Antibody substitutions at the surface of TusB

The starting design is an antibody Fv that sits across loops and helices of the sulfurtransferase complex subunit TusB, from Gammaproteobacteria. All structures and binding effects here are computed, not measured.

Target: MSTTLHILFSAELPPALARLWSPGDSLLLAGAAVTLALRARPDGGQPATALPAPVFALAADVQARGLGERWPAGTPLLEAEDWVRLVTRHDKSLSWS

Starting design: VH: QVQLQESGPGLVKPSETLSLTCTVSGFLSSGYKYHWVRQAPGKGLEWLGVITAGGSTNYNTPFTSRLTISVDTSKNQFSLKLSSVTAADTAVYYCARGLNLYFSHWGQGTLVTVSS VL: EIVLTQSPDFQSVTPKEKVTITCRASQSVRTHLHWYQQKPDQSPKLLIKHLFLQASGIPSRFSGSGSGTDFTLTINSLEAEDAATYYCQQSYEFPLTFGQGTKLEIK

Co-folded model of the target and the binder:
């Protein structure tokens, strides 16, 4: 089946993203969406279990928000050039704002 | 283009403290982690430890009692001190940086020889 | 501590051929596996990060693959300049660890 790179720009995870998620898909957090990697779940669960995996975040957007020091090791940071390479590893991309 | 440069004495006597400084061109970014890695002559790479711009550290297990890594953000430098050295500490020492605990930028390396 | 075991330790290969180098982790490191090239008397150079992402400036003939515990660096159509020692490195947990290295020579 074809694979999709989901690119999320907003700080809220759309319910439709979870419904469209397929094996082989990836999530890229950009802009304000990087803050989602730091959110605790409402029930006190671990933040990483609330996001589809694998998930990546743009380093520039993390740095612009002062989040670099407390950034979780489990969510890889990507440089701008890495975005292009990540796109080419998937059959298509879908942006969410 | 970021450059890293190691500096310090190339010869250290046994039982003394090995001290190195890495100077980073530009500034120490909170998004990056700053590392020391060494390589004994003819051998593989060995990670020693990491420091953040904010001063948080993690050291490789065999070195926890002897190793101190520190940072001086006003000088864009981070430093290594390894106490009680022996001939086994002879190596090329590299400073390095990267996101996500890999090493995208490396200094040129400096050979430190432990010898009486 | 996660031990990374590379195979082979040494390989002599002919230019233009495909080369594979393997790295096996003692436990899963998921996608947190990276590859470096080191030429004699030089600093290591990052080739591949996060399993499969090429670092900046790396030729397309270098690719990474694998999952979990078994990883492969592939060099398609080897060039003479690829003679070097190659290392894998995991960043899944502290302490960060390297494989023992694989030395490639060109015939």
């Amino acid at each position: 089946m074809s694979t999709t790179l989901h690119i999320l720009f907003s700080a809220e995870l759309p319910p439709a993203l979870a419904r469209l998620w397929s094996p082989g898909d990836s999530l890229l957090l950009a802009g304000a969406a990087v803050t989602l990697a730091l959110r605790a779940r409402p029930d006190g669960g671990q933040p990483a279990t609330a996001l589809p995996a694998p998930v990546f975040a743009l380093a520039a957007d993390v740095q612009a928000r002062g989040l670099g020091e407390r950034w979780p090791a489990g969510t890889p940071l990507l440089e701008a050039e890495d975005w292009v390479r990540l796109v080419t590893r998937h059959d298509k991309s879908l942006s969410w704002s | 283009q970021v450059q890293l440069q190691e500096s310090g004495p190339g010869l250290v006597k046994p039982s003394e403290t090995l001290s190195l400084t890495c100077t980073v061109s530009g500034f120490l970014s909170s998004g990056y982690k700053y590392h020391w890695v060494r390589q004994a002559p003819g051998k593989g790479l060995e990670w020693l430890g990491v420091i953040t711009a904010g001063g948080s550290t993690n050291y490789n297990t065999p070195f926890t009692s002897r190793l101190t890594i520190s940072v001086d953000t006003s000088k864009n430098q981070f430093s290594l001190k390894l106490s009680s050295v022996t001939a086994a500490d002879t190596a090329v020492y590299y400073c390095a940086r990267g996101l996500n605990l890999y090493f995208s930028h490396w200094g040129q390396g400096t050979l430190v020889t432990v010898s009486s | 501590e996660i031990v990374l075991t590379q195979s082979p330790d040494f390989q002599s290969v002919t230019p233009k051929e495909k080369v594979t180098i393997t790295c096996r982790a003692s436990q899963s490191v998921r996608t947190h596996l990276h590859w470096y090239q080191q030429k004699p008397d030089q600093s290591p150079k990052l080739l591949i990060k996060h399993l499969f992402l090429q670092a900046s400036g790396i030729p397309s003939r270098f690719s990474g693959s694998g999952s979990g515990t078994d990883f492969t660096l592939t060099i398609n159509s080897l060039e003479a300049e690829d003679a070097a020692t190659y290392y894998c490195q995991q960043s899944y947990e502290f302490p960060l660890t390297f494989g023992q290295g694989t030395k490639l020579e060109i015939k």

Numbering is sequential along each chain. Heavy-chain CDR-H3 lies against target Pro76 and Leu77, while CDR-H1 and CDR-H2 hydrogen-bond to target Glu79 and Glu69, respectively. Light-chain CDR-L2 covers the target helix bearing Arg85 and Leu86. Each mutant is compared with the template, the best design so far.

1. Heavy-chain Gly54 hydrogen-bonds through its backbone to target Glu69. Does Gly54Ser improve binding, or is it a liability? Prediction: Neither; it's neutral. Serine adds a side-chain bond to Glu69 without evident benefit, so glycine stays.

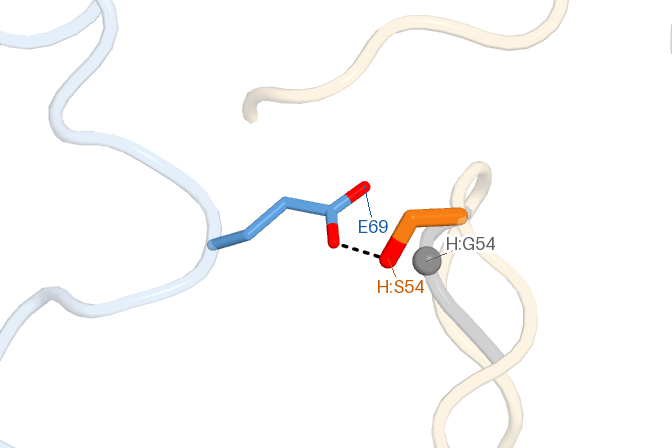
Heavy-chain Gly54Ser beside target Glu69, with the old residue gray, the new orange and the target blue. Only one of the repeated predictions is pictured each time, with dashes for its possible hydrogen bonds; a bond that most other predictions lack is treated as absent in the text.

2. Heavy-chain Asn100 touches target Pro76 and Leu77, hydrogen-bonding to the latter's backbone. Does Asn100Ser retain, exceed or fall short of the template's binding? Prediction: It exceeds it and becomes the template. Serine keeps the backbone bond. Heavy-chain Leu101 and light-chain His32 now reach target Ala73 and Gly74, respectively, though light-chain Ser56 loses its bond to target Glu81. The shorter side chain may let neighboring residues settle closer.

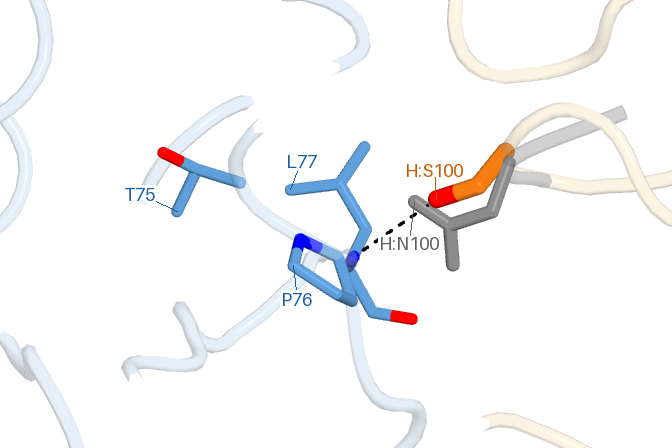
Heavy-chain Asn100Ser with target Thr75, Pro76 and Leu77.

3. Heavy-chain Ser100 bonds to the backbone of target Leu77. How does Ser100Met change affinity? Prediction: Affinity falls, and serine stays. Methionine touches target Trp71, Ala73, Pro76 and Leu77, but the hydrogen bond disappears, as does the contact of heavy-chain Leu101 with Ala73. Broader packing apparently cannot repay these losses.

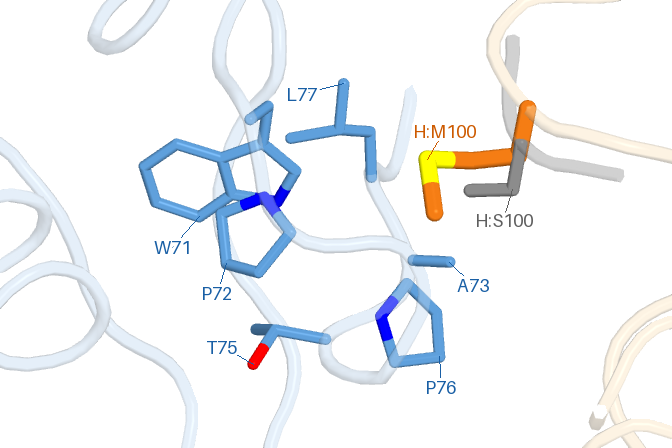
Heavy-chain Ser100Met with target Trp71, Ala73, Pro76 and Leu77.

4. Light-chain Phe52 rests against target Phe56, Leu86 and Arg89. What does Phe52Trp do to binding? Prediction: Essentially nothing, so phenylalanine stays. Tryptophan keeps Leu86 and Arg89 but loses Phe56, and the larger ring seems to offer no better fit.

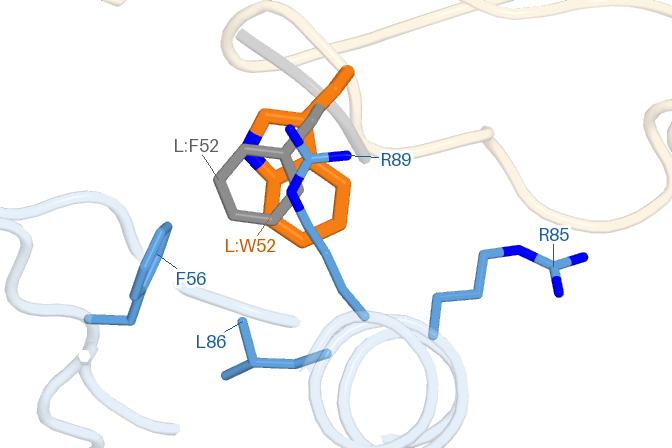
Light-chain Phe52Trp with target Phe56, Arg85, Leu86 and Arg89.

5. Light-chain Arg30 only grazes target Ala53. Is Arg30Gln a help to binding or a liability? Prediction: Neither, and the template stands. Glutamine finds no lasting contact, and light-chain His32 loses its bond to target Gly74 at little apparent cost.

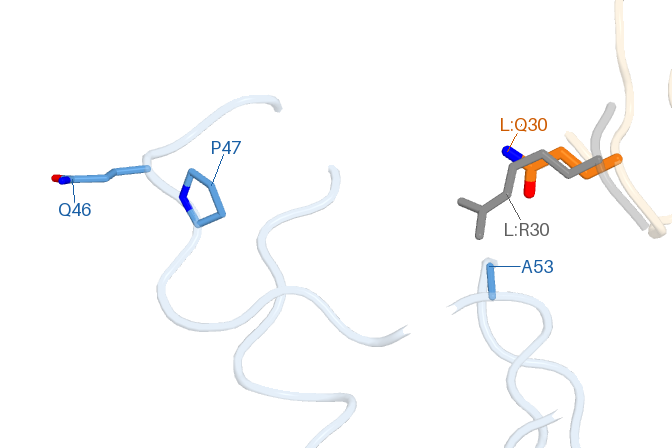
Light-chain Arg30Gln with target Gln46, Pro47 and Ala53.

6. Light-chain Thr31, in CDR-L1, touches target Pro54. Does Thr31Tyr match, exceed or fall short of the template's binding? Prediction: It far exceeds it and is carried forward. Tyrosine spreads over target Ala53, Pro54, Phe56 and Pro76 and hydrogen-bonds to the Val55 backbone. Its ring probably suits this proline-rich, aromatic patch, while its hydroxyl can reach a partner too distant for threonine.

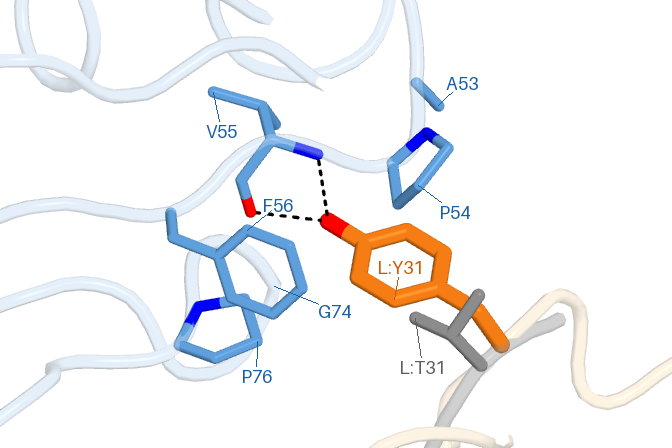
Light-chain Thr31Tyr with target Pro54, Val55, Phe56 and Pro76.

7. Light-chain Ser56 now just brushes target Glu81 and Arg85. What happens to affinity with Ser56Gln? Prediction: It holds steady, and serine stays. Glutamine leans on Arg85, perhaps too loosely to matter.

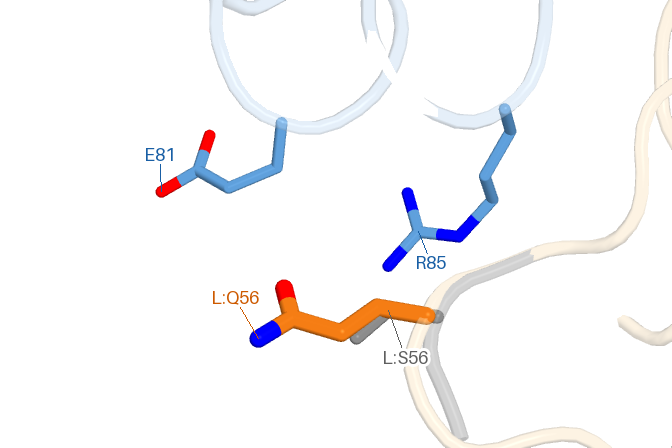
Light-chain Ser56Gln with target Glu81 and Arg85.

8. Light-chain Leu51 makes no consistent target contact. How does Leu51Glu affect binding? Prediction: No appreciable effect, so leucine stays. Glutamate also remains clear of the target, which likely explains why its charge is tolerated.

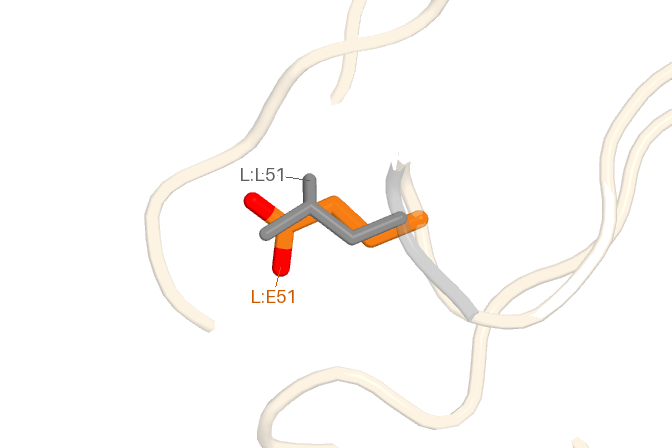
Light-chain Leu51Glu, with no target residue near enough to draw.

9. Light-chain Arg30 skims target Ala53. Does Arg30Tyr help binding or hinder it? Prediction: Neither, and arginine stays. Tyrosine finds no stable partner, suggesting that an aromatic ring needs a surface within reach to be useful.

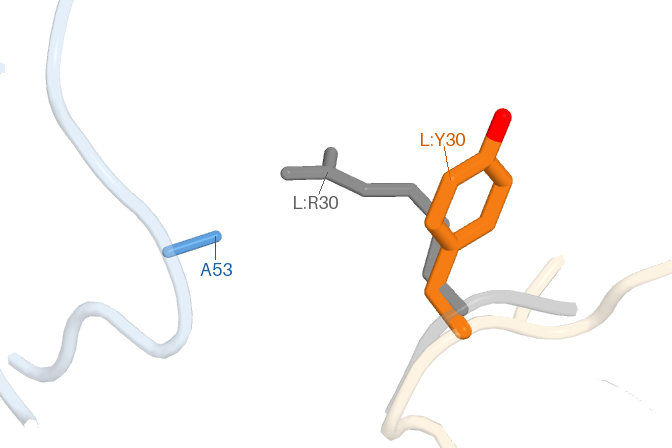
Light-chain Arg30Tyr with target Ala53.

10. Heavy-chain Leu99 nestles among target Ala59, Leu77, Leu78 and Glu79. Does Leu99Asp retain, exceed or fall short of the template's binding? Prediction: It falls far short, and leucine stays. Aspartate keeps only the Leu77 packing and brings its negative charge close to Glu79. Lost hydrophobic contact and repulsion probably both contribute.

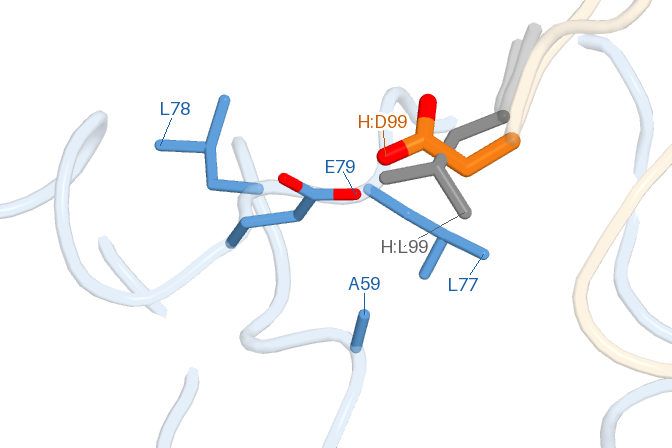
Heavy-chain Leu99Asp with target Ala59, Leu77, Leu78 and Glu79.

11. Heavy-chain Ser100 now touches target Pro76 as well as bonding to the Leu77 backbone. How does affinity respond to Ser100Ala? Prediction: It falls, so serine is kept. Alanine loses both interactions and merely grazes target Thr75. Small size alone seems insufficient without the hydroxyl.

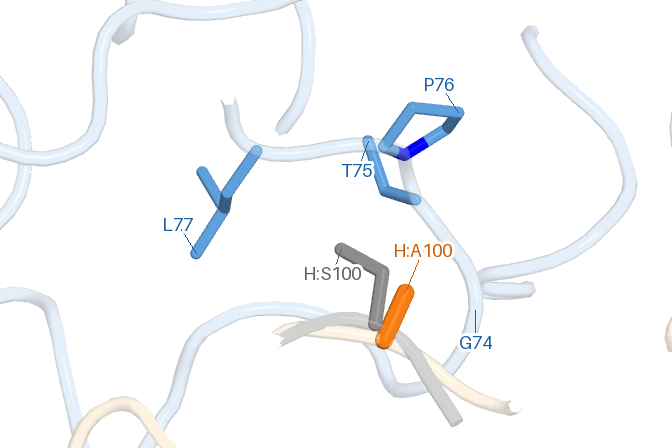
Heavy-chain Ser100Ala with target Thr75, Pro76 and Leu77.

12. Heavy-chain Gly31, in CDR-H1, scarcely reaches target Gln63 and Leu77. What does Gly31Ile do to binding? Prediction: It improves it and joins the template. Isoleucine presses against Gln63, while heavy-chain Ser30 gains contact with target Gly68 and light-chain Leu53 with target Phe56. The side chain plausibly fills space that glycine leaves empty.

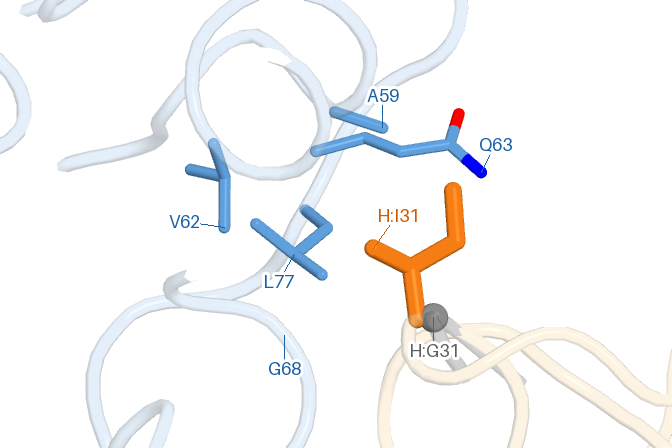
Heavy-chain Gly31Ile with target Gln63, Gly68 and Leu77.

13. Light-chain Arg30 still has only glancing contact with target Ala53. Is Arg30Glu an asset for binding or a liability? Prediction: Neither, and the template is unchanged. Glutamate makes no persistent contact. Tolerance of glutamine, tyrosine and a reversed charge suggests that this position contributes little.

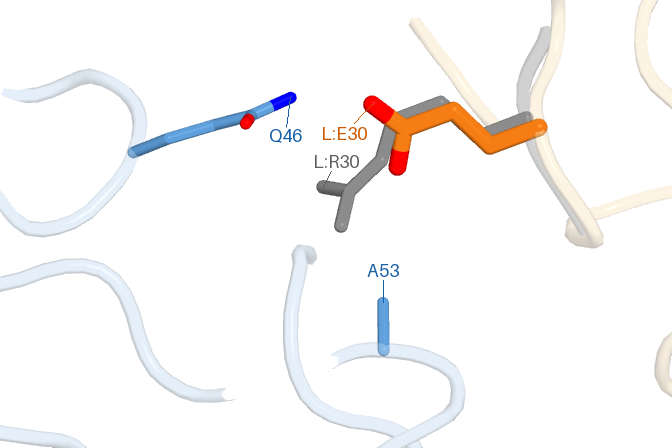
Light-chain Arg30Glu with target Gln46 and Ala53.

14. Heavy-chain Tyr32 hydrogen-bonds to target Glu79. Does Tyr32Arg retain, surpass or fall below the template's binding? Prediction: It retains it, and tyrosine stays. Arginine forms a salt bridge with Glu79, but heavy-chain Ser29 and Ser30 lose their contacts with target Gln63 and Gly68. Gain and losses may cancel.

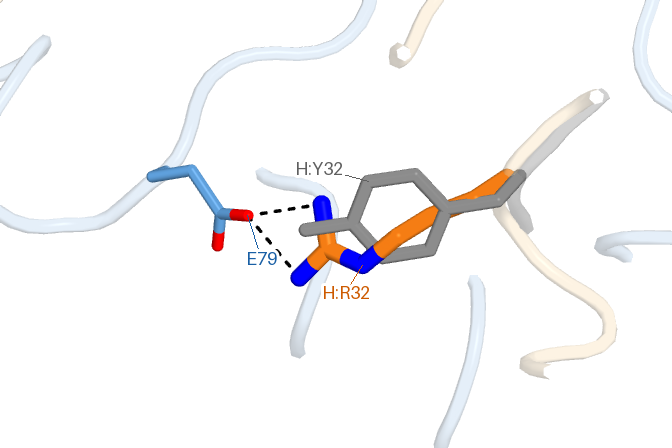
Heavy-chain Tyr32Arg with target Glu79.

15. Light-chain His50 lies against target Phe56 and Pro76. How does His50Phe change affinity? Prediction: Affinity holds steady, so histidine stays. Phenylalanine touches the same residues, and despite some shifted contacts elsewhere, either ring appears to serve.

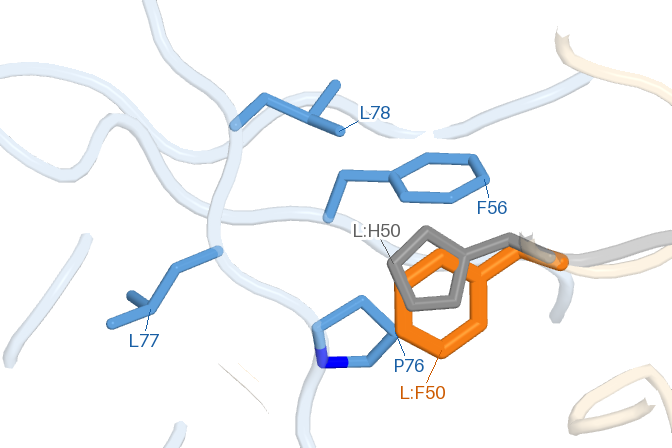
Light-chain His50Phe with target Phe56, Pro76, Leu77 and Leu78.

The best design in the series carries heavy-chain Gly31Ile + Asn100Ser and light-chain Thr31Tyr. It is predicted to bind far better than the start, with a confidently modelled interface.

Final design: VH: QVQLQESGPGLVKPSETLSLTCTVSGFLSSIYKYHWVRQAPGKGLEWLGVITAGGSTNYNTPFTSRLTISVDTSKNQFSLKLSSVTAADTAVYYCARGLSLYFSHWGQGTLVTVSS VL: EIVLTQSPDFQSVTPKEKVTITCRASQSVRYHLHWYQQKPDQSPKLLIKHLFLQASGIPSRFSGSGSGTDFTLTINSLEAEDAATYYCQQSYEFPLTFGQGTKLEIK

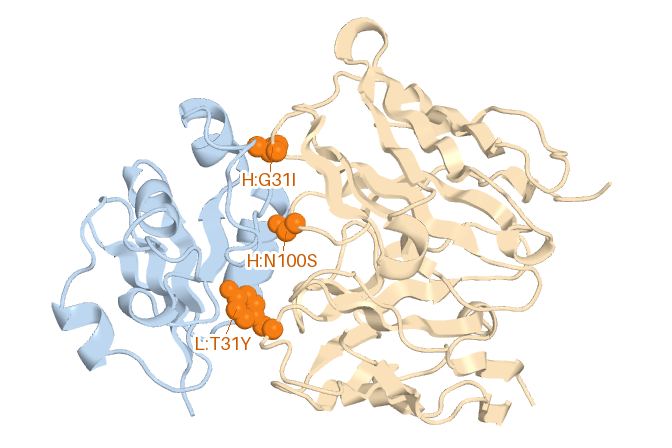
The final complex, with the target pale blue, the antibody pale orange and side chains that differ from the start as orange spheres.

The predictions favor a binder that covers the nonpolar surface around target Phe56, Pro76 and Leu77 while hydrogen-bonding to nearby backbone. That means tyrosine at light-chain 31, hydrophobic leucine at heavy-chain 99 and a small hydrogen-bonding serine at heavy-chain 100. Isoleucine at heavy-chain 31 adds packing against target Gln63.

Around this core, the models accept either ring tried at light-chain 50 and 52, and either tyrosine or arginine at heavy-chain 32 as a partner for target Glu79. The substitutions at light-chain 30, 51 and 56 and heavy-chain 54 offer little. The predictions argue against placing an acid at heavy-chain 99, beside target Glu79, or giving up the hydrogen bond at heavy-chain 100 for a nonpolar side chain, whether large or small.